# Nanobody variants against PTS cellobiose transporter subunit IIA

The nanobody covered a largely helical surface of its target, PTS cellobiose transporter subunit IIA, where a hydrophobic patch lay among polar and charged side chains. All structures and binding outcomes described here were computed, and none was measured.

Target sequence: MNYQDKILKVIIHAGNAKSHIYEALHCAKKGDFKKCDEYMESANEEILEAQKIQTSLINKDAEGKNVEISMLLIHSQDHLMTCLSERNLVKEIIDLRKELKLNK

Starting binder: EVQLVESGGGLVQPGRSLTLSCAASGFTVGNNIMTWYRQAPGKQRELVAFISRSEGMSADSVKGRFTISRDNAKNSIYLQMNSLRPEDTALYYCAAWIKSKDRPPDIDVYWGQGTQVTVSS

In silico complex, binder last:
Amino acid sequence: MNYQDKILKVIIHAGNAKSHIYEALHCAKKGDFKKCDEYMESANEEILEAQKIQTSLINKDAEGKNVEISMLLIHSQDHLMTCLSERNLVKEIIDLRKELKLNK
Amino acid sequence: EVQLVESGGGLVQPGRSLTLSCAASGFTVGNNIMTWYRQAPGKQRELVAFISRSEGMSADSVKGRFTISRDNAKNSIYLQMNSLRPEDTALYYCAAWIKSKDRPPDIDVYWGQGTQVTVSS
Repeated sequence: MNYQDKILKVIIHAGNAKSHIYEALHCAKKGDFKKCDEYMESANEEILEAQKIQTSLINKDAEGKNVEISMLLIHSQDHLMTCLSERNLVKEIIDLRKELKLNK
Repeated sequence: EVQLVESGGGLVQPGRSLTLSCAASGFTVGNNIMTWYRQAPGKQRELVAFISRSEGMSADSVKGRFTISRDNAKNSIYLQMNSLRPEDTALYYCAAWIKSKDRPPDIDVYWGQGTQVTVSS
């Protein structure tokens, strides 16, 4: 898998994760927390795959090998970082909805 | 069945423009990342452009000259190639990057047959 294909997969995995995160939120709104947790697990699996690729790129840079900084690379990091931020916020919203369900 | 059919290649003079098309069937192009790749004889295949649900982006080597686009109604993507140079001569491939139904989160890649672009005087 070449450098560009790795970067593209980061974008794909981050996009898939983001989709799962918002499906989880939708399930939480309906009180279906079992499906909510399943979607969040799927999102975390996608994030893990993206992070493995990112680690591969970081390790090559630390070894002195060429890791070109390109607009595609920058764009992939933007997708991954916003996905992580959204996951963290949606997780807090899900926890709040669970707490509200228990206190009704 | 996933199928990708490229068209629009040909022989063109340097400085001219060409539009490639990729017609897809068996899946929805708007829901998946779609790409254009190219491969010149004796060289590795390289990414030219990609388009996602929200945006399209060209590789640095062709930035400012090549633009990817999508027509969801025709389930097709396009590559607008401007200011063509002899080094753009290659076989151009369309590819679809589709989440595996059987092995998530794995991603399967499907390729078209390619369309030849030749840029020469």

Numbering is sequential along each chain and follows no antibody scheme. All substitutions were in the binder. At the start, binder I33 (CDR1), F50 (CDR2) and W97 (CDR3) together covered target L8, I11 and I12. CDR2 also reached target M71, L72, H75 and H79, while CDR3 extended to target E46 and E49.

## Variant 1

I33M+S52F was more likely to bind than the starting design, by the model, and became the running best. I33 had touched only target I12, whereas the longer methionine reached L8 and I11 too. Phenylalanine gave CDR2 position 52, previously without a steady partner, contact with target I11 and I12. Fuller burial of the hydrophobic patch probably explained the pair's gain.

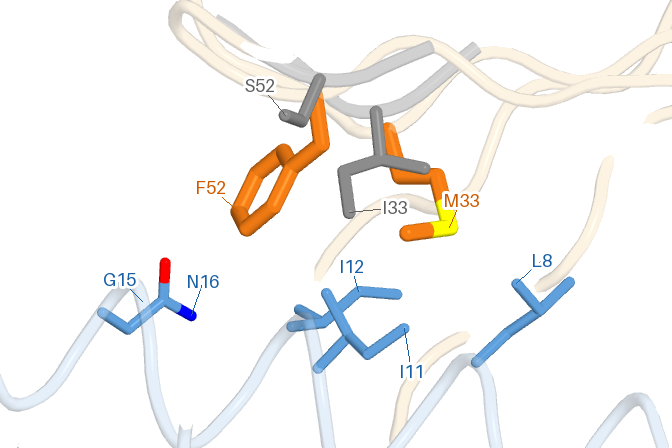
I33M+S52F near target L8, I11, I12, G15 and N16, with old side chains gray, new ones orange and target residues blue. These views use one predicted model apiece and draw its polar contacts as dashes; only those that persist from model to model count as bonds in the text.

## Variant 2

M33Q+T35V+I107L was far inferior to the running best by the score. Glutamine lost target I11 and placed a polar amide against L8 and I12, a plausible penalty. V35 leaned more firmly on target L8 than threonine had, and L107 kept isoleucine's partners. Position 33 was the leading suspect, though it was not changed alone.

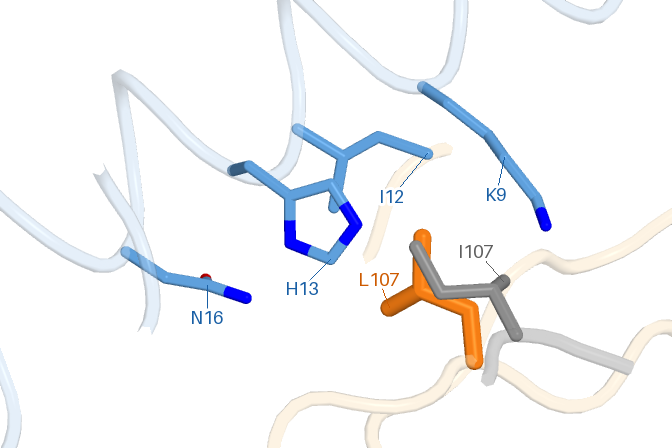
I107L beside target K9, I12, H13 and N16.

## Variant 3

With F52W+M57S+I107M, the model made binding less likely. Tryptophan kept target I11 and I12 and added N16, but the short serine gave up methionine's contacts with target M71 and H75. Position 107 also lost target K9. These losses may have outweighed anything the larger ring offered.

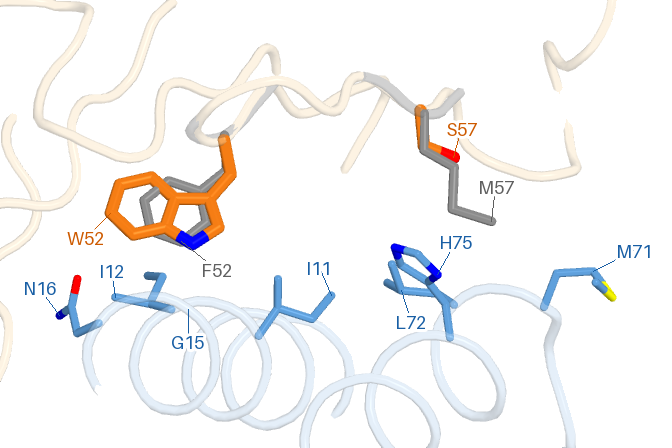
F52W+M57S among target I11, I12, N16, M71, L72 and H75.

## Variant 4

F50G+E55L+W97K+K99S proved far inferior by the score. No reliable binding geometry emerged, leaving only the old contacts to interpret. The substitutions removed two aromatic rings from the patch around target L8, along with the groups that hydrogen-bonded to target H75 and H79 and formed a salt bridge with E46.

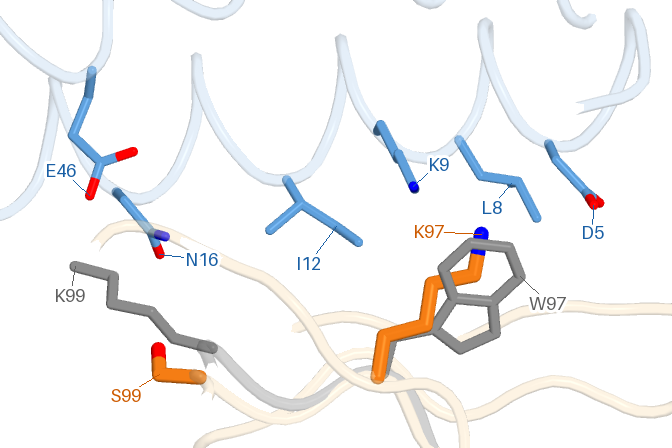
W97K+K99S laid onto the earlier design's pose, near target D5, L8, K9, I12 and E46.

## Variant 5

By the model, F50I+F52W+W97F was less likely to bind than the running best. I50 held target L8 but lost I11 and L72, while W52 added target G15 and F97 kept tryptophan's partners. Elsewhere, hydrogen bonds to target N16 and H79 disappeared, and binder D106 approached the like charge of target E49. Thinner packing and poorer polar contacts could both have contributed.

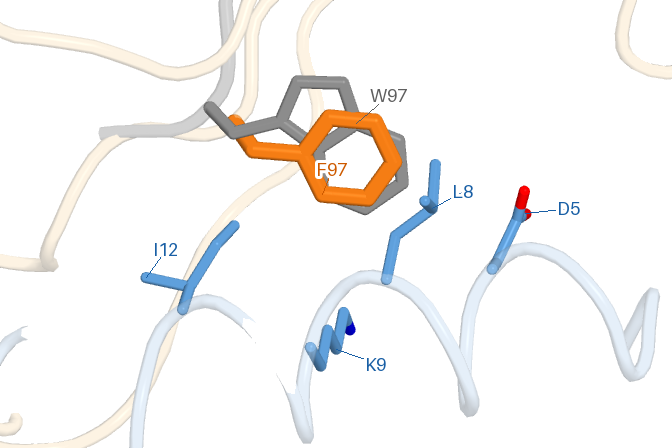
W97F against target D5, L8, K9 and I12.

## Variant 6

F50Y+E55D+M57L+I107L came out about level by the score and was not kept. Tyrosine preserved the ring's contacts and added a hydrogen bond to target H75. The shorter acid at 55 still bonded to target H75 and H79, and L57 exchanged target M71 and H75 for L72. Preserving each side chain's character seemed to be tolerated.

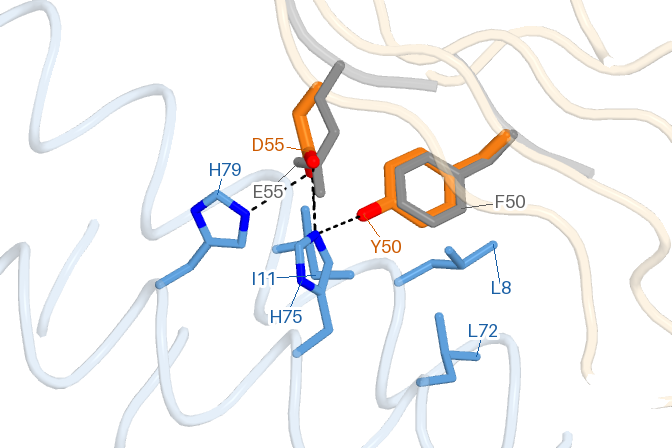
F50Y+E55D with target L8, I11, L72, H75 and H79.

## Variant 7

For F50R+E55G+W97V+P105G, binding was far less likely by the model, which could not place the binder with confidence. Arginine brought a charge where F50 had met target L8, I11 and L72, and valine offered much less surface than W97. The glycines removed side chains that had met target H75, H79 and E49. Any of these could have hurt.

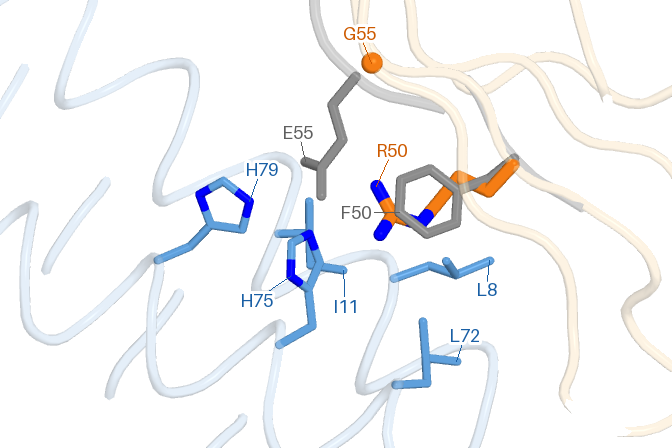
F50R+E55G laid onto the earlier design's pose, near target L8, I11, L72, H75 and H79.

## Variant 8

E55D+W97Y+K99N+P105L was superior by the score, and all four substitutions passed into the running best. Y97 still lay on target L8, K9 and I12 and now hydrogen-bonded to target D5, which lost its bond to binder Y37. N99 gave up the salt bridge to target E46 and only grazed N16. Leucine at 105 spread across target E45, E46 and E49, where proline had met just E49, and D55 kept the histidine bonds. The changes at 97 and 105 were plausible sources of the gain, but neither was isolated.

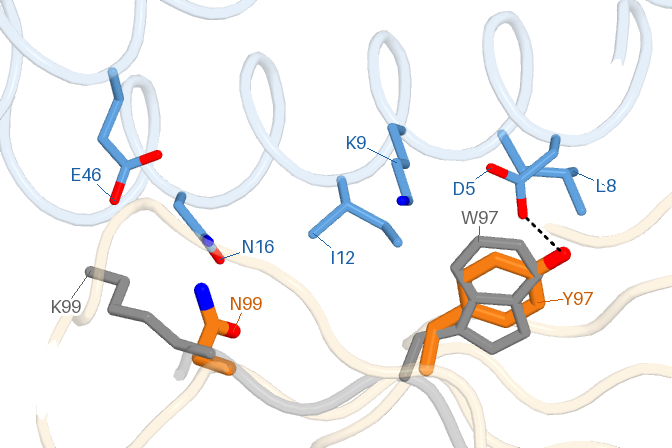
W97Y+K99N near target D5, L8, K9, I12, N16 and E46.

## Variant 9

The score rated T35Y+F52Y far inferior to the new running best. The predicted complex was too uncertain to show new contacts. T35 had only brushed target L8, but a large ring may not have fitted there. Tyrosine at 52 also added a hydroxyl to a ring that had faced the nonpolar target I11 and I12.

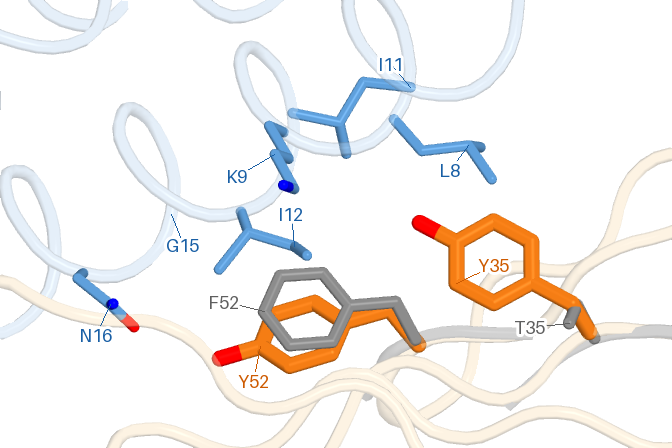
T35Y+F52Y laid onto the earlier design's pose, around target L8, K9, I11 and I12.

## Variant 10

R53L+M57W+I98V left the modelled likelihood of binding about unchanged, so the running best stood. Leucine traded arginine's hydrogen bonds to target N16 and the G15 backbone for packing against G15. W57 kept target L72 and exchanged M71 and H75 for E68, while position 98 had no lasting contact before or after. Gains and losses may have cancelled.

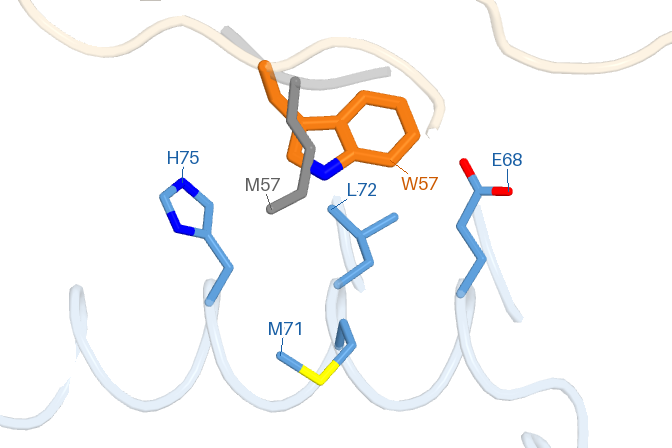
M57W beside target E68, M71, L72 and H75.

## Variant 11

F50Q+N99S+L105H+I107V was much less likely to bind, by the model. Q50 lost target I11 and H75, and the smaller V107 lost target H13. H105 gained a backbone hydrogen bond to target H13 but left E45 and E46, while S99 merely skimmed target N16, as asparagine had. Reduced packing across both loops was the likeliest explanation.

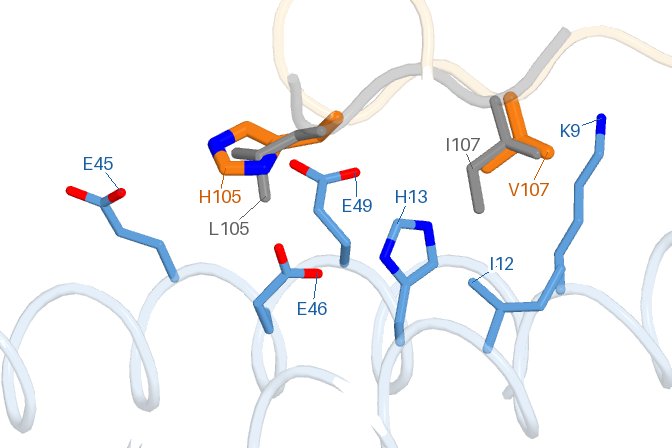
L105H+I107V with target K9, I12, H13, E45, E46 and E49.

## Variant 12

By the score, R53L+M57W+S100N+D106E roughly tied with the running best and did not replace it. L53 again swapped hydrogen bonds for contact with target G15, and W57 rested on target L72 and H75 without M71. Positions 100 and 106 stayed without steady partners. This second tie suggested that the hydrogen bonds of binder R53 were dispensable.

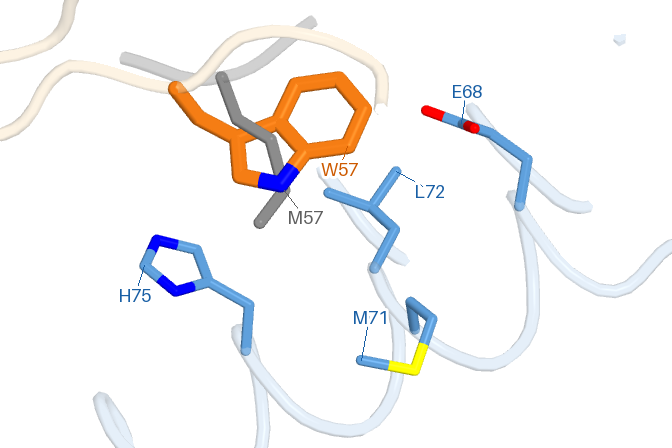
M57W near target E68, M71, L72 and H75.

## Variant 13

R53E+D55G+Y97I+L105I turned out far inferior by the score, with no trustworthy placement on the target. Glycine removed the acid that had bonded to target H75 and H79, and isoleucine at 97 removed the tyrosine spanning target D5, L8, K9 and I12. These seemed the likelier causes, although the charge reversal at 53 and altered branching at 105 could not be excluded.

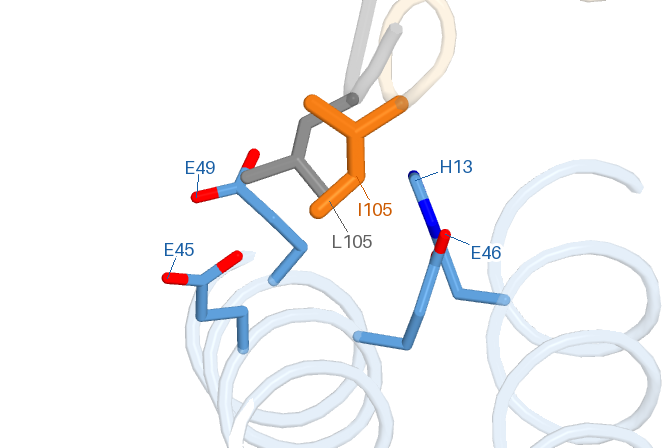
L105I laid onto the earlier design's pose, near target H13, E45, E46 and E49.

## Variant 14

The model judged T35F+F50W+N99W far less likely to bind and gave no dependable complex. All three side chains grew, including two that had bordered target L8, so crowding was a reasonable inference. As in variant 9, a ring at 35 accompanied a large drop, again alongside other changes.

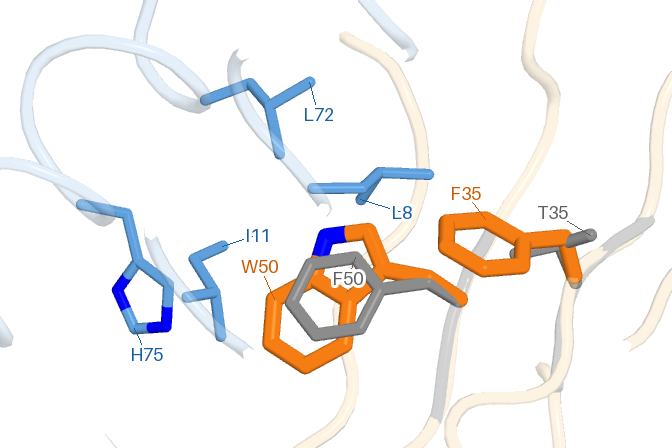
T35F+F50W laid onto the earlier design's pose, against target L8, I11, L72 and H75.

## Variant 15

F50T+R53S was far inferior by the score, and its binding geometry was uncertain. F50 had spanned target L8, I11, L72 and H75, a surface that small, polar threonine could hardly cover. Since R53 had twice been replaced without evident cost, though by leucine, suspicion fell mainly on the missing ring.

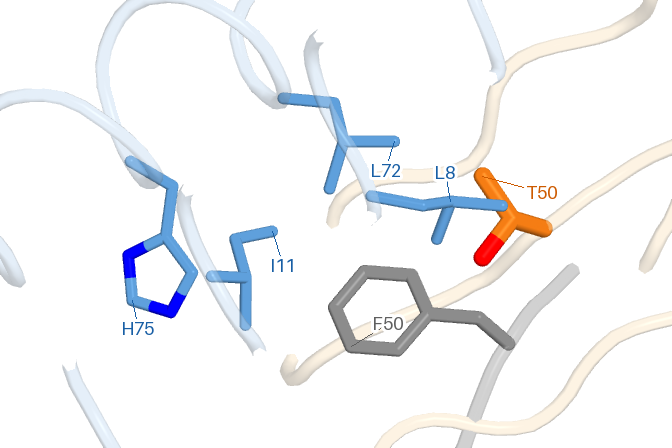
F50T laid onto the earlier design's pose, beside target L8, I11, L72 and H75.

## Variant 16

N31G+R103K+P104K made binding more likely by the model and became the running best. None of the three original residues had steadily touched the target, and G31 and K103 did not either. K104, however, formed a salt bridge with target E45. Binder N99 also gained a hydrogen bond to target N16, and binder L105 a backbone hydrogen bond to target H13. The new charge suited this acidic edge, and removing proline may have let CDR3 settle more closely.

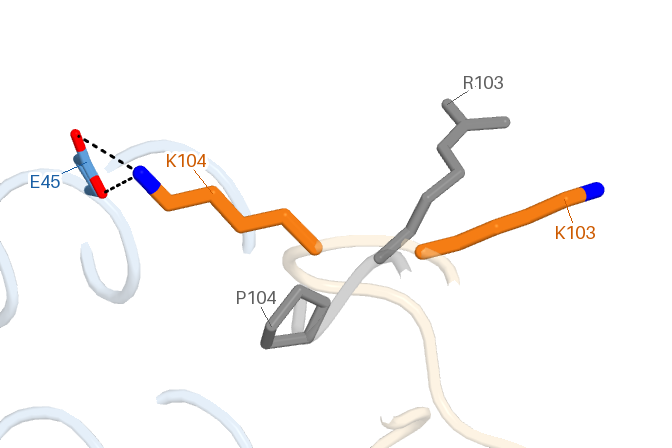
R103K+P104K near target E45.

## Variant 17

With M33I+L105Q, the design was far inferior by the score. Returning to isoleucine lost target L8, and binder F52 lost target I12. Glutamine only grazed target H13, E45 and E46, lacking leucine's packing and backbone hydrogen bond. Even beside glutamates, a nonpolar side chain may have fitted better by resting on their carbon stems, though the two effects could not be separated.

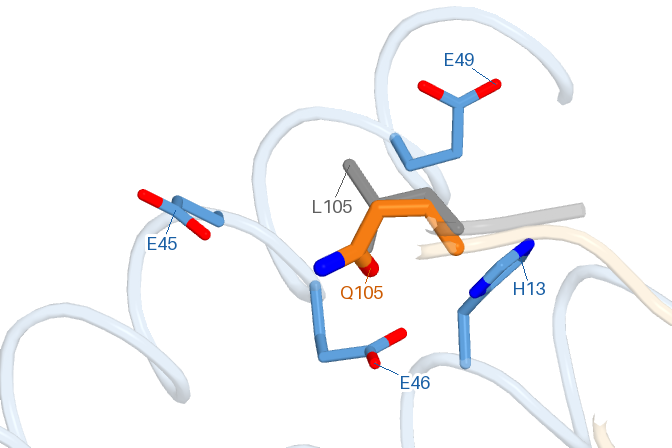
L105Q among target H13, E45, E46 and E49.

## Variant 18

R53W+N99L was less likely to bind than the running best, by the model. R53 had by then only brushed target N16, and tryptophan found no stable partner. Leucine could not reproduce the hydrogen bond from N99 to target N16, which offered the simplest explanation.

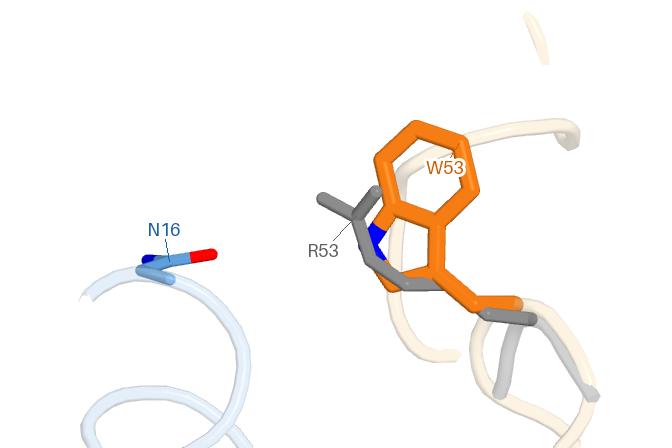
R53W beside target N16.

## The best design and what the target favored

Variant 16 was the best overall, far superior to the start by the score and with a confidently predicted interface. It carried N31G+I33M+S52F+E55D+W97Y+K99N+R103K+P104K+P105L.

Final binder: EVQLVESGGGLVQPGRSLTLSCAASGFTVGGNMMTWYRQAPGKQRELVAFIFRSDGMSADSVKGRFTISRDNAKNSIYLQMNSLRPEDTALYYCAAYINSKDKKLDIDVYWGQGTQVTVSS

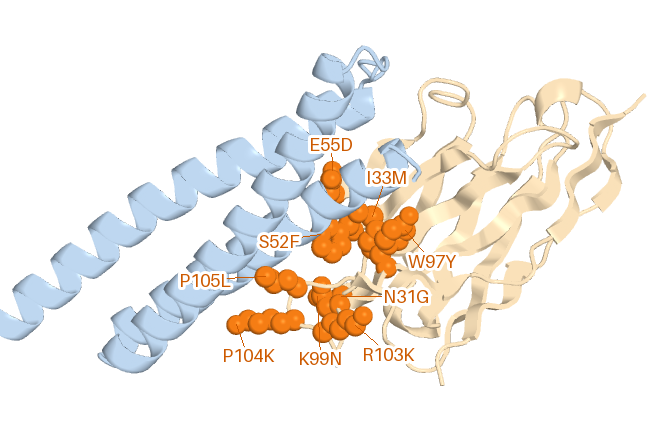
The final complex, with the target pale blue, the binder pale orange and side chains that differ from the start as orange spheres.

The predictions favored broad nonpolar cover of target L8, I11 and I12, supplied by methionine at binder position 33 and aromatic rings at 50, 52 and 97, with I107 alongside. Tyrosine at 97 also bonded to target D5. Around this core they favored an acid at 55 for target H75 and H79, and a sizeable hydrophobic residue at 57 near target L72. In CDR3, the preferred combination was asparagine at 99 for target N16, lysine at 104 for target E45, and leucine at 105 across the target's glutamates.

Because substitutions always came in groups, these preferences remained inferences. The predictions argued against rings at 35, glutamine at 33 or 105, and stripping the acid from 55 or the bulk from 57. Most consistently, every variant that gave up the aromatic ring at 50 or 97 was predicted to be less likely to bind.